# Nanobody substitutions at the surface of flagellar protein FlaF

The target was FlaF from Breoghania, possibly a single domain of it: MYNQATAAYQKMSQTGVNPRDLEATLLMKAAGKLQNVVDHWDEVSRSELSEQLTYNRRLWTFLLAAVSEADNPLPEAIKLNITNLGVFIMNRTLEVMYKPDPQRLLSLISINRNIAEGLRGRG

The starting binder was a 115-residue nanobody: QLQLVESGGGLVQAGGSMRLSCAASRNVDGFAVGWHRQAPGKQRELVAKILWDKTIYADSVKGRFTISRDNTKNTVYLQMNSLKVEDTAVYYCAAQQMINTKDYWGQGTQVTVSS

Numbering is sequential along each chain and follows no antibody scheme. All structures and binding changes here were predicted by computation, and none was observed experimentally.

## The site

FlaF offered a largely helical surface, with hydrophobic Leu22, Leu26, Leu59, Phe62 and Leu63 among charged Arg20, Glu23, Lys29 and Arg58. Of the nanobody's three binding loops, CDR1 lay by target Phe62 and CDR2 covered target Leu22 and Leu26. CDR3 reached target Arg20, Leu63 and a loop bearing Glu69 and Asp71.

Each design was made from, and compared with, the best so far, called the incumbent. All substitutions were in the nanobody.

## Design 1: Asn100→Leu

In CDR3, Asn100 made a backbone hydrogen bond with target Arg20 and rested against Asn72. Leucine was predicted to diminish binding severely. No reliable complex emerged to explain why, although a hydrophobic side chain may suit these polar neighbours poorly.

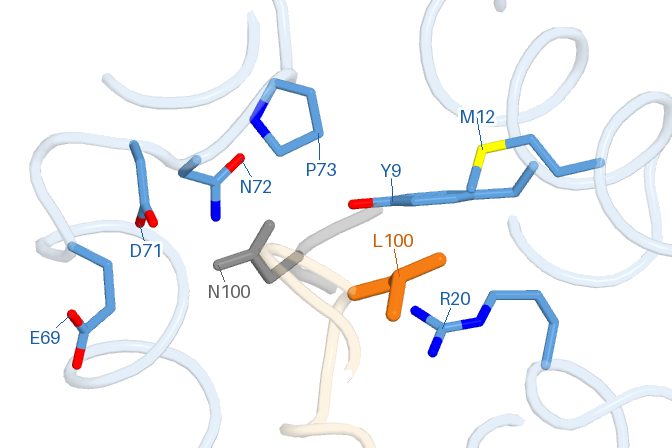
Asn100→Leu near FlaF's Arg20 and Asn72, with the old side chain gray, the new one orange and target residues blue. Throughout, dashed lines are the polar contacts of just the one model drawn; the text goes by what most predictions agree on, which may be fewer bonds.

## Design 2: Arg26→Gly, Ile50→Met and Asn100→Asp

Arg26 of CDR1 formed a salt bridge with target Glu69, Ile50 of CDR2 grazed target Leu22, and Asn100 met target Arg20 and Asn72. The combination greatly underperformed in silico and could not be placed with confidence. Removing a positive charge and adding a negative one near FlaF's acidic loop may have hurt, but no substitution could be singled out.

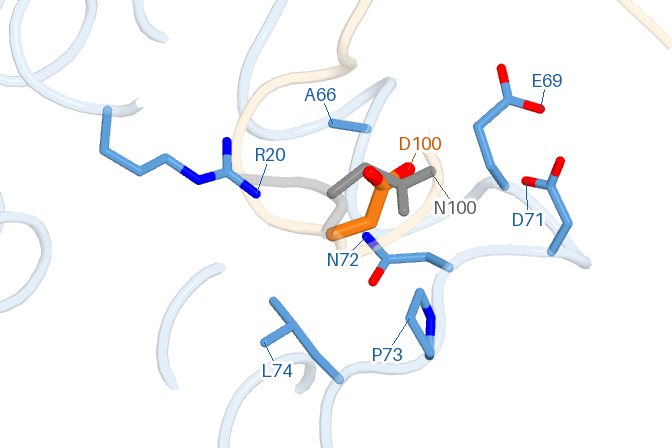
Asn100→Asp, overlaid on the earlier pose, near FlaF's Arg20, Glu69 and Asp71.

## Design 3: Met98→Thr

Met98 of CDR3 lay against target Glu23, Leu59, Phe62 and Leu63. The threonine variant was predicted to bind more weakly. It gained hydrogen bonding to target Glu23 but no longer reached Leu59 or Phe62, and binder Lys102 lost its salt bridge to target Asp71. The new polar contacts apparently could not replace methionine's long hydrophobic reach.

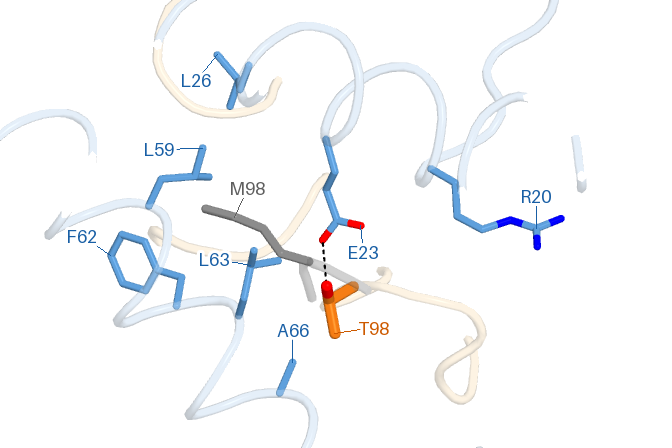
Met98→Thr among FlaF's Glu23, Leu59, Phe62 and Leu63.

## Design 4: Gly30→Met

Gly30 of CDR1 only brushed target Phe62. Methionine here was predicted to be highly damaging, and the binding arrangement became uncertain. Glycine's small size or backbone freedom may have mattered more than its faint contact suggested.

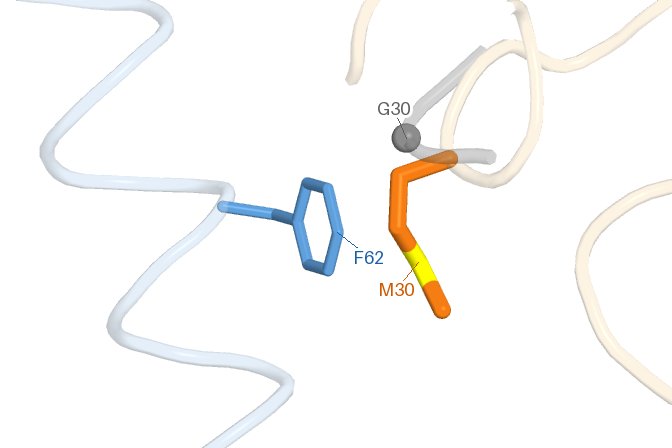
Gly30→Met beside FlaF's Phe62.

## Design 5: Gly30→Arg

The same glycine beside target Phe62 next became arginine. This design underperformed in silico. Arg30 touched target Phe62 and Ala65 and paired with Glu69, but binder Asp29 lost its hold on target Arg58 and Phe62. A long side chain seemed to displace its neighbour, with the new salt bridge perhaps making arginine less costly than methionine.

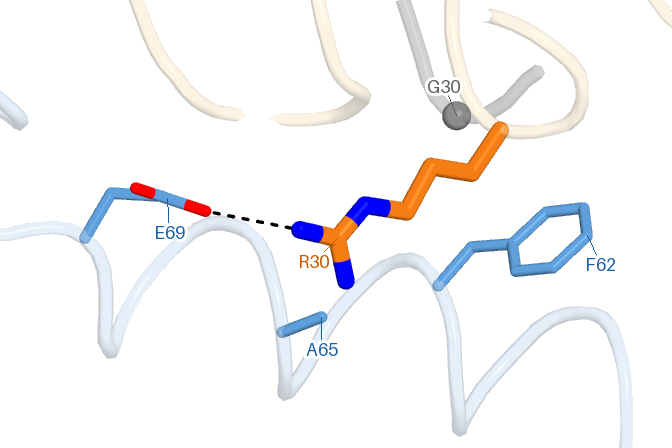
Gly30→Arg with FlaF's Phe62, Ala65 and Glu69.

## Design 6: Gln97→Met

Gln97 of CDR3 touched target Ala66 and made a backbone hydrogen bond with Arg20. Methionine was predicted to be tolerated, without displacing the incumbent. It contacted target Ala66 and Glu69, which may have offset the loss of backbone bonds from binder positions 97 and 99 to target Arg20.

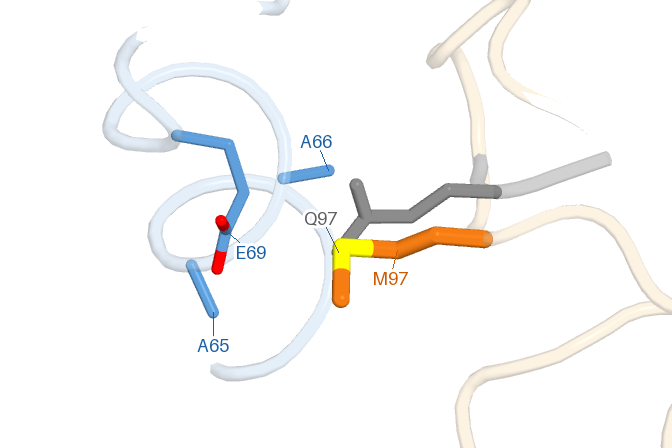
Gln97→Met near FlaF's Ala66 and Glu69.

## Design 7: Lys54→Val

Lys54 of CDR2 lay on target Thr25 and Leu26, close to the likewise positive Lys29. Valine was predicted to boost binding, and this design became the incumbent. Val54 sat against target Leu22 and Thr25. It probably relieved charge repulsion while offering the helix a compact nonpolar surface.

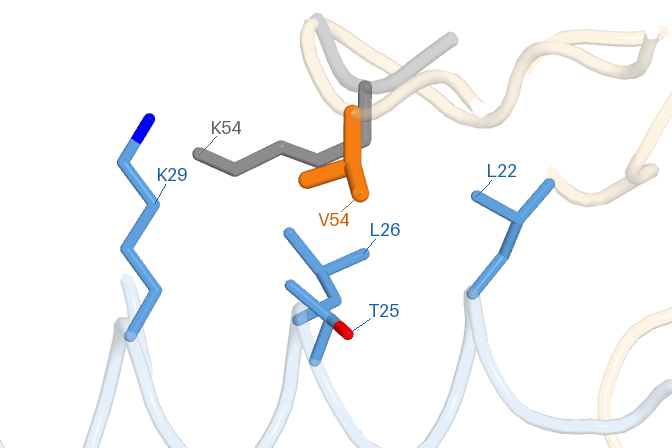
Lys54→Val beside FlaF's Leu22, Thr25, Leu26 and Lys29.

## Design 8: Gln97→His

With Val54 in place, histidine replaced Gln97, the partner of target Arg20 and Ala66. Weaker binding was predicted. His97 still touched target Ala66, but both it and binder Asn100 lost their backbone bonds to target Arg20. A rigid ring may fit this position less easily than a flexible chain.

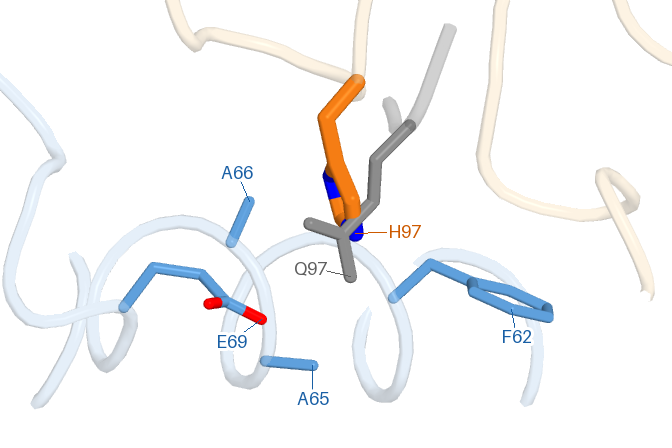
Gln97→His near FlaF's Phe62, Ala66 and Glu69.

## Design 9: Thr101→Asn

Thr101 of CDR3 had only glancing contact with target Arg20 and Pro73. Asparagine left predicted binding essentially unchanged and was not kept. It formed a hydrogen bond to target Arg20, but such bonds replace bonds to water, so the net gain may have been negligible.

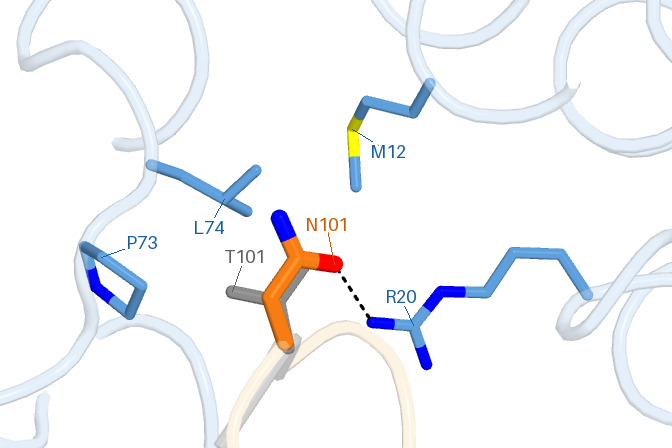
Thr101→Asn beside FlaF's Arg20 and Pro73.

## Design 10: Asp53→Met, Ile99→Trp and Lys102→Tyr

Asp53 of CDR2 and Lys102 of CDR3 formed salt bridges with target Lys29 and Asp71, respectively. Ile99 of CDR3 nestled among target Leu63, Ile82 and Leu119. Together the substitutions were predicted to diminish binding sharply, and they gave no dependable structure. Lost charge pairs, an oversized tryptophan or both could have been responsible.

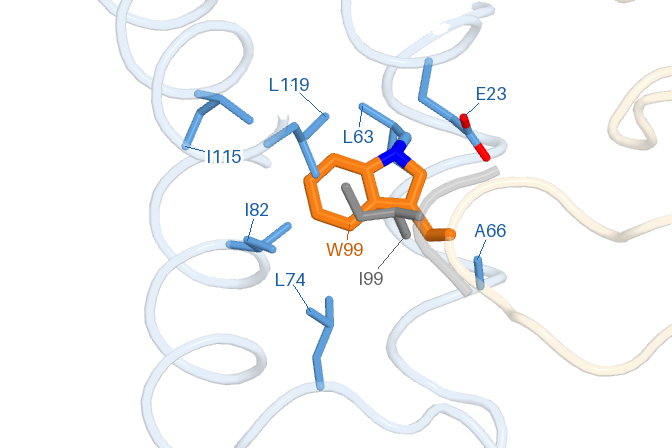
Ile99→Trp among FlaF's Leu63, Ile82 and Leu119.

## Design 11: Ile99→Val

Ile99 alone was shortened where it met target Leu63, Ile82 and Leu119. The design roughly matched the incumbent in silico, so isoleucine stayed. Of those hydrophobic partners valine retained only Leu63, but it kept a backbone bond to target Glu23 and added one to Asn72, possibly compensating.

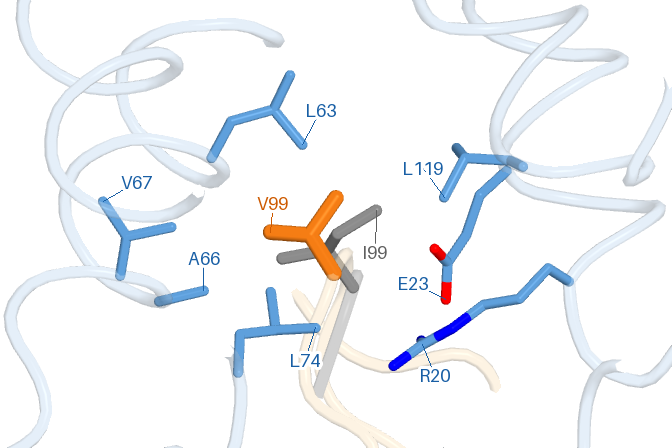
Ile99→Val near FlaF's Glu23, Leu63 and Leu119.

## Design 12: Gly30→Ala, Trp52→Phe and Lys102→Arg

Trp52 of CDR2 spanned target Leu26, Tyr55, Arg58, Leu59 and Phe62. Binder Gly30 skimmed target Phe62, and binder Lys102 paired with target Asp71. This set was predicted to be damaging.

Arg102 preserved the salt bridge and Ala30 leaned on target Phe62. However, Phe52 fell short of target Leu59, and binder Asp29 lost its pairing with target Arg58. The smaller ring and crowding at position 30 were both plausible causes, though neither was isolated.

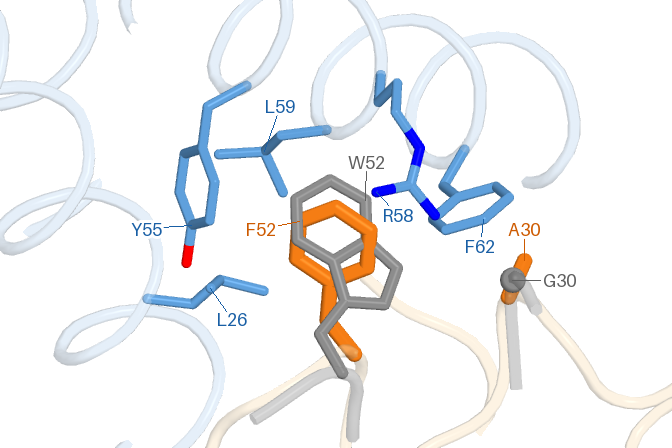
Trp52→Phe and Gly30→Ala with FlaF's Leu26, Arg58, Leu59 and Phe62.

## Design 13: Thr55→Pro

Thr55 of CDR2 scarcely reached target Leu22. Proline was predicted to be neutral and was not carried forward. It remained just as peripheral, and the loop apparently accepted its constrained backbone. New polar contacts in CDR3 brought no evident benefit.

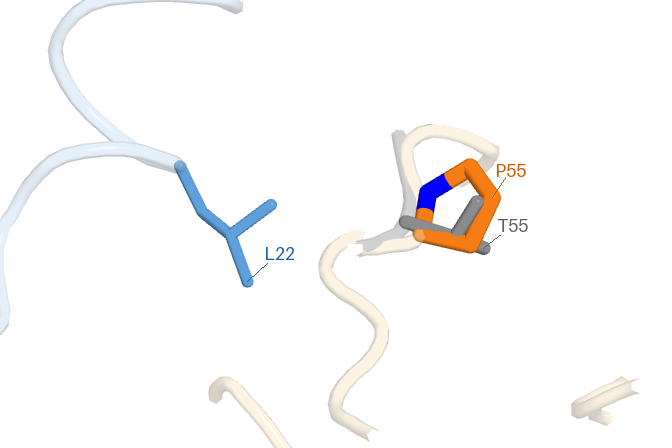
Thr55→Pro near FlaF's Leu22.

## Design 14: Gln97→Lys

Lysine brought a positive charge to the place where Gln97 met target Arg20 and Ala66. Predicted binding hardly moved, and the incumbent stood. Lys97 exchanged those contacts for a salt bridge with target Glu69. As with methionine, a flexible chain seemed able to make an even trade.

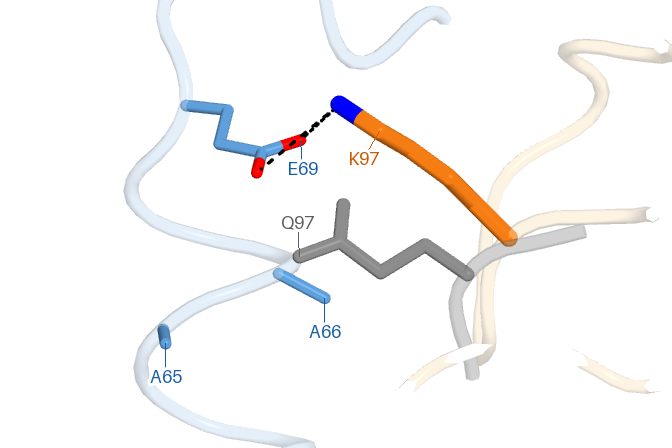
Gln97→Lys beside FlaF's Ala66 and Glu69.

## Design 15: Ile99→Leu

Ile99, in contact with target Glu23, Leu63, Ile82 and Leu119, was replaced by its isomer. The design outperformed the incumbent in silico and took its place, now carrying Val54 and Leu99.

Leucine stayed against target Leu63 and Leu119 and made backbone bonds to Glu23 and Asn72, while binder Gln97 gained a hydrogen bond to target Glu69. Valine had also bonded to target Asn72, so that bond alone was an unlikely explanation. Branching farther from the backbone may have let the loop settle while preserving hydrophobic reach.

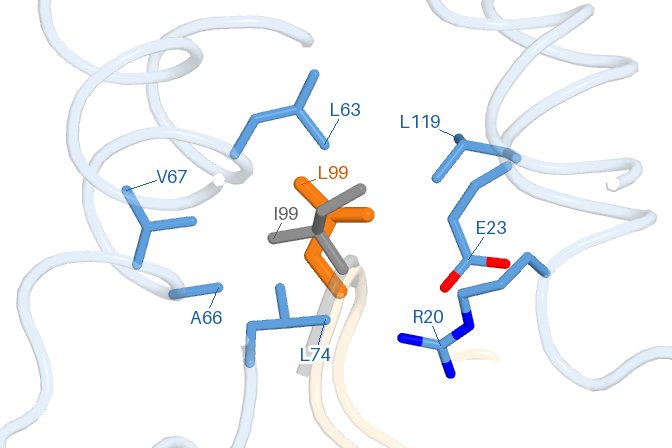
Ile99→Leu among FlaF's Glu23, Leu63 and Leu119.

## Design 16: Asp29→Asn

Asp29 of CDR1 paired with target Arg58 and rested on Phe62. Its uncharged counterpart was predicted to be tolerated, though it was not retained. Asn29 kept the contact with target Phe62 without the salt bridge, suggesting that this charge pair contributed little.

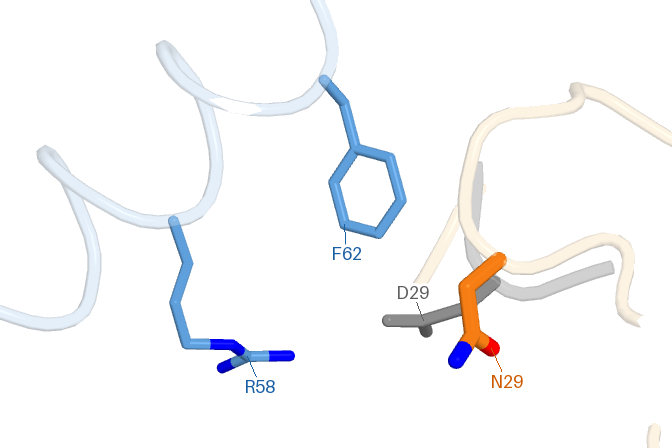
Asp29→Asn beside FlaF's Arg58 and Phe62.

## Design 17: Met98→His

Histidine was tried where Met98 touched target Glu23, Leu59, Phe62 and Leu63. This variant was predicted to bind far more weakly. His98 contacted only target Glu23, leaving the hydrophobic group altogether. Like threonine, it pointed to a need for a long, pliable, nonpolar side chain.

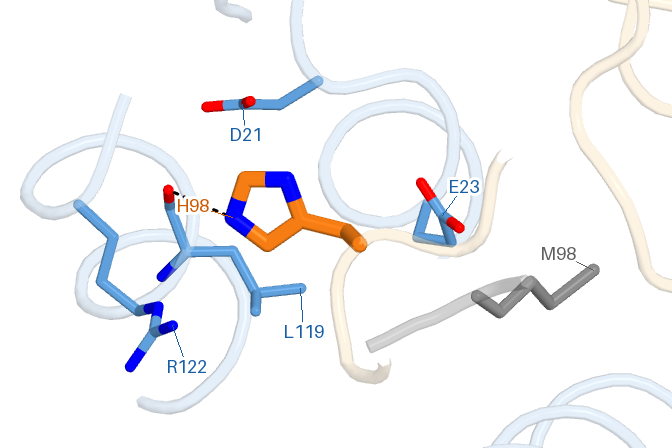
Met98→His near FlaF's Glu23 and Leu119, with the old binder overlaid on the new pose.

## Design 18: Ile50→Pro

Ile50 of CDR2 made only marginal contact with target Leu22. Proline underperformed by a wide margin in silico. It had no stable contact with FlaF, and the nanobody shifted, separating its Asp29 from target Arg58 and Phe62, and its Lys49 from target Leu22. Proline lacks a backbone amide hydrogen and may have distorted the support for CDR2.

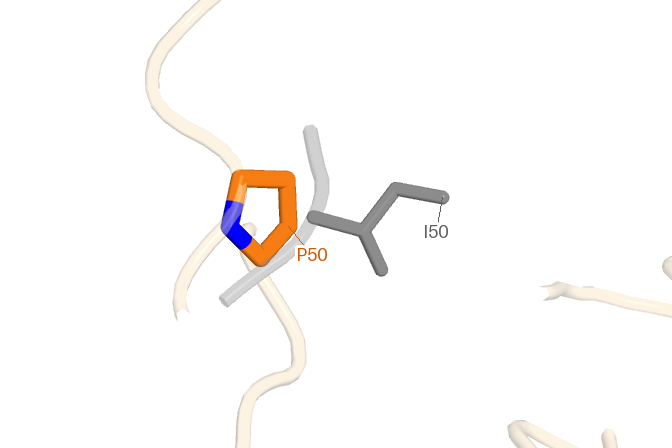
Ile50→Pro, with the old binder overlaid on the new pose.

## Design 19: Asp29→Glu, Phe31→Tyr and Ile56→Trp

In CDR1, Asp29 engaged target Arg58 and Phe62, while binder Phe31 had no lasting contact with FlaF. Ile56 of CDR2 lay on target Leu22. The combination was predicted to be advantageous and became the incumbent. Glu29 kept aspartate's partners, Tyr31 still had none, and Trp56 only grazed target Leu22. These contacts did not explain the gain, and no single substitution could be credited.

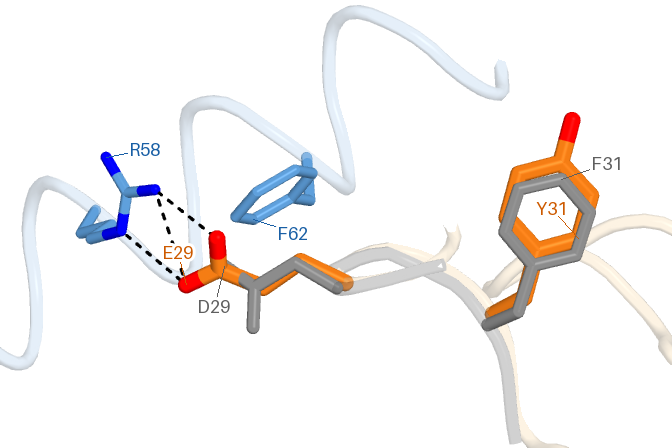
Asp29→Glu and Phe31→Tyr with FlaF's Arg58 and Phe62.

## The final nanobody

Design 19 was the best overall, combining Asp29→Glu, Phe31→Tyr, Lys54→Val, Ile56→Trp and Ile99→Leu. It far outperformed the starting nanobody in silico, with a confidently modelled interface.

Its sequence was: QLQLVESGGGLVQAGGSMRLSCAASRNVEGYAVGWHRQAPGKQRELVAKILWDVTWYADSVKGRFTISRDNTKNTVYLQMNSLKVEDTAVYYCAAQQMLNTKDYWGQGTQVTVSS

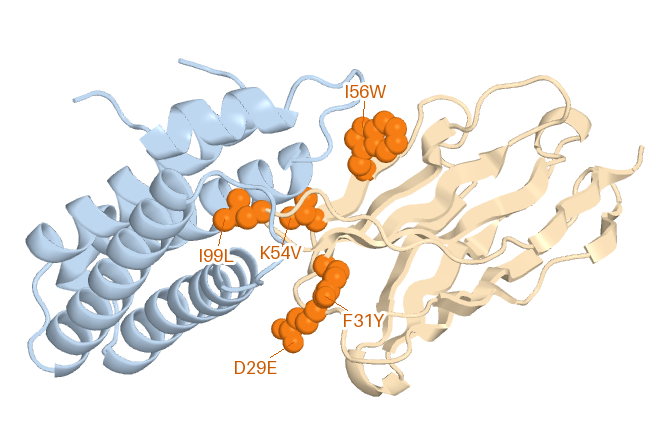
The final complex, with FlaF pale blue, the nanobody pale orange and side chains that differ from the start as orange spheres.

## What FlaF wants from a binder

The predictions favored a hydrophobic core in which binder Leu51, Trp52, Met98 and Leu99 covered FlaF's leucines and Phe62. Position 98 did best with flexible methionine and position 99 with leucine. A large aromatic at 52 looked useful, although it was never varied alone. At binder position 54, near target Lys29, a small nonpolar residue was preferred to a positive one.

Around this core, the favored designs kept binder Asp53 and Lys102 paired with target Lys29 and Asp71, and polar binder Asn100 beside target Arg20. In the nanobody, position 97 accepted flexible chains and position 29 did not require a charge. The predictions argued against long side chains at 30, proline at 50, histidine at 97, threonine or histidine at 98, and leucine at 100. An added hydrogen bond or salt bridge was not in itself enough to improve predicted binding.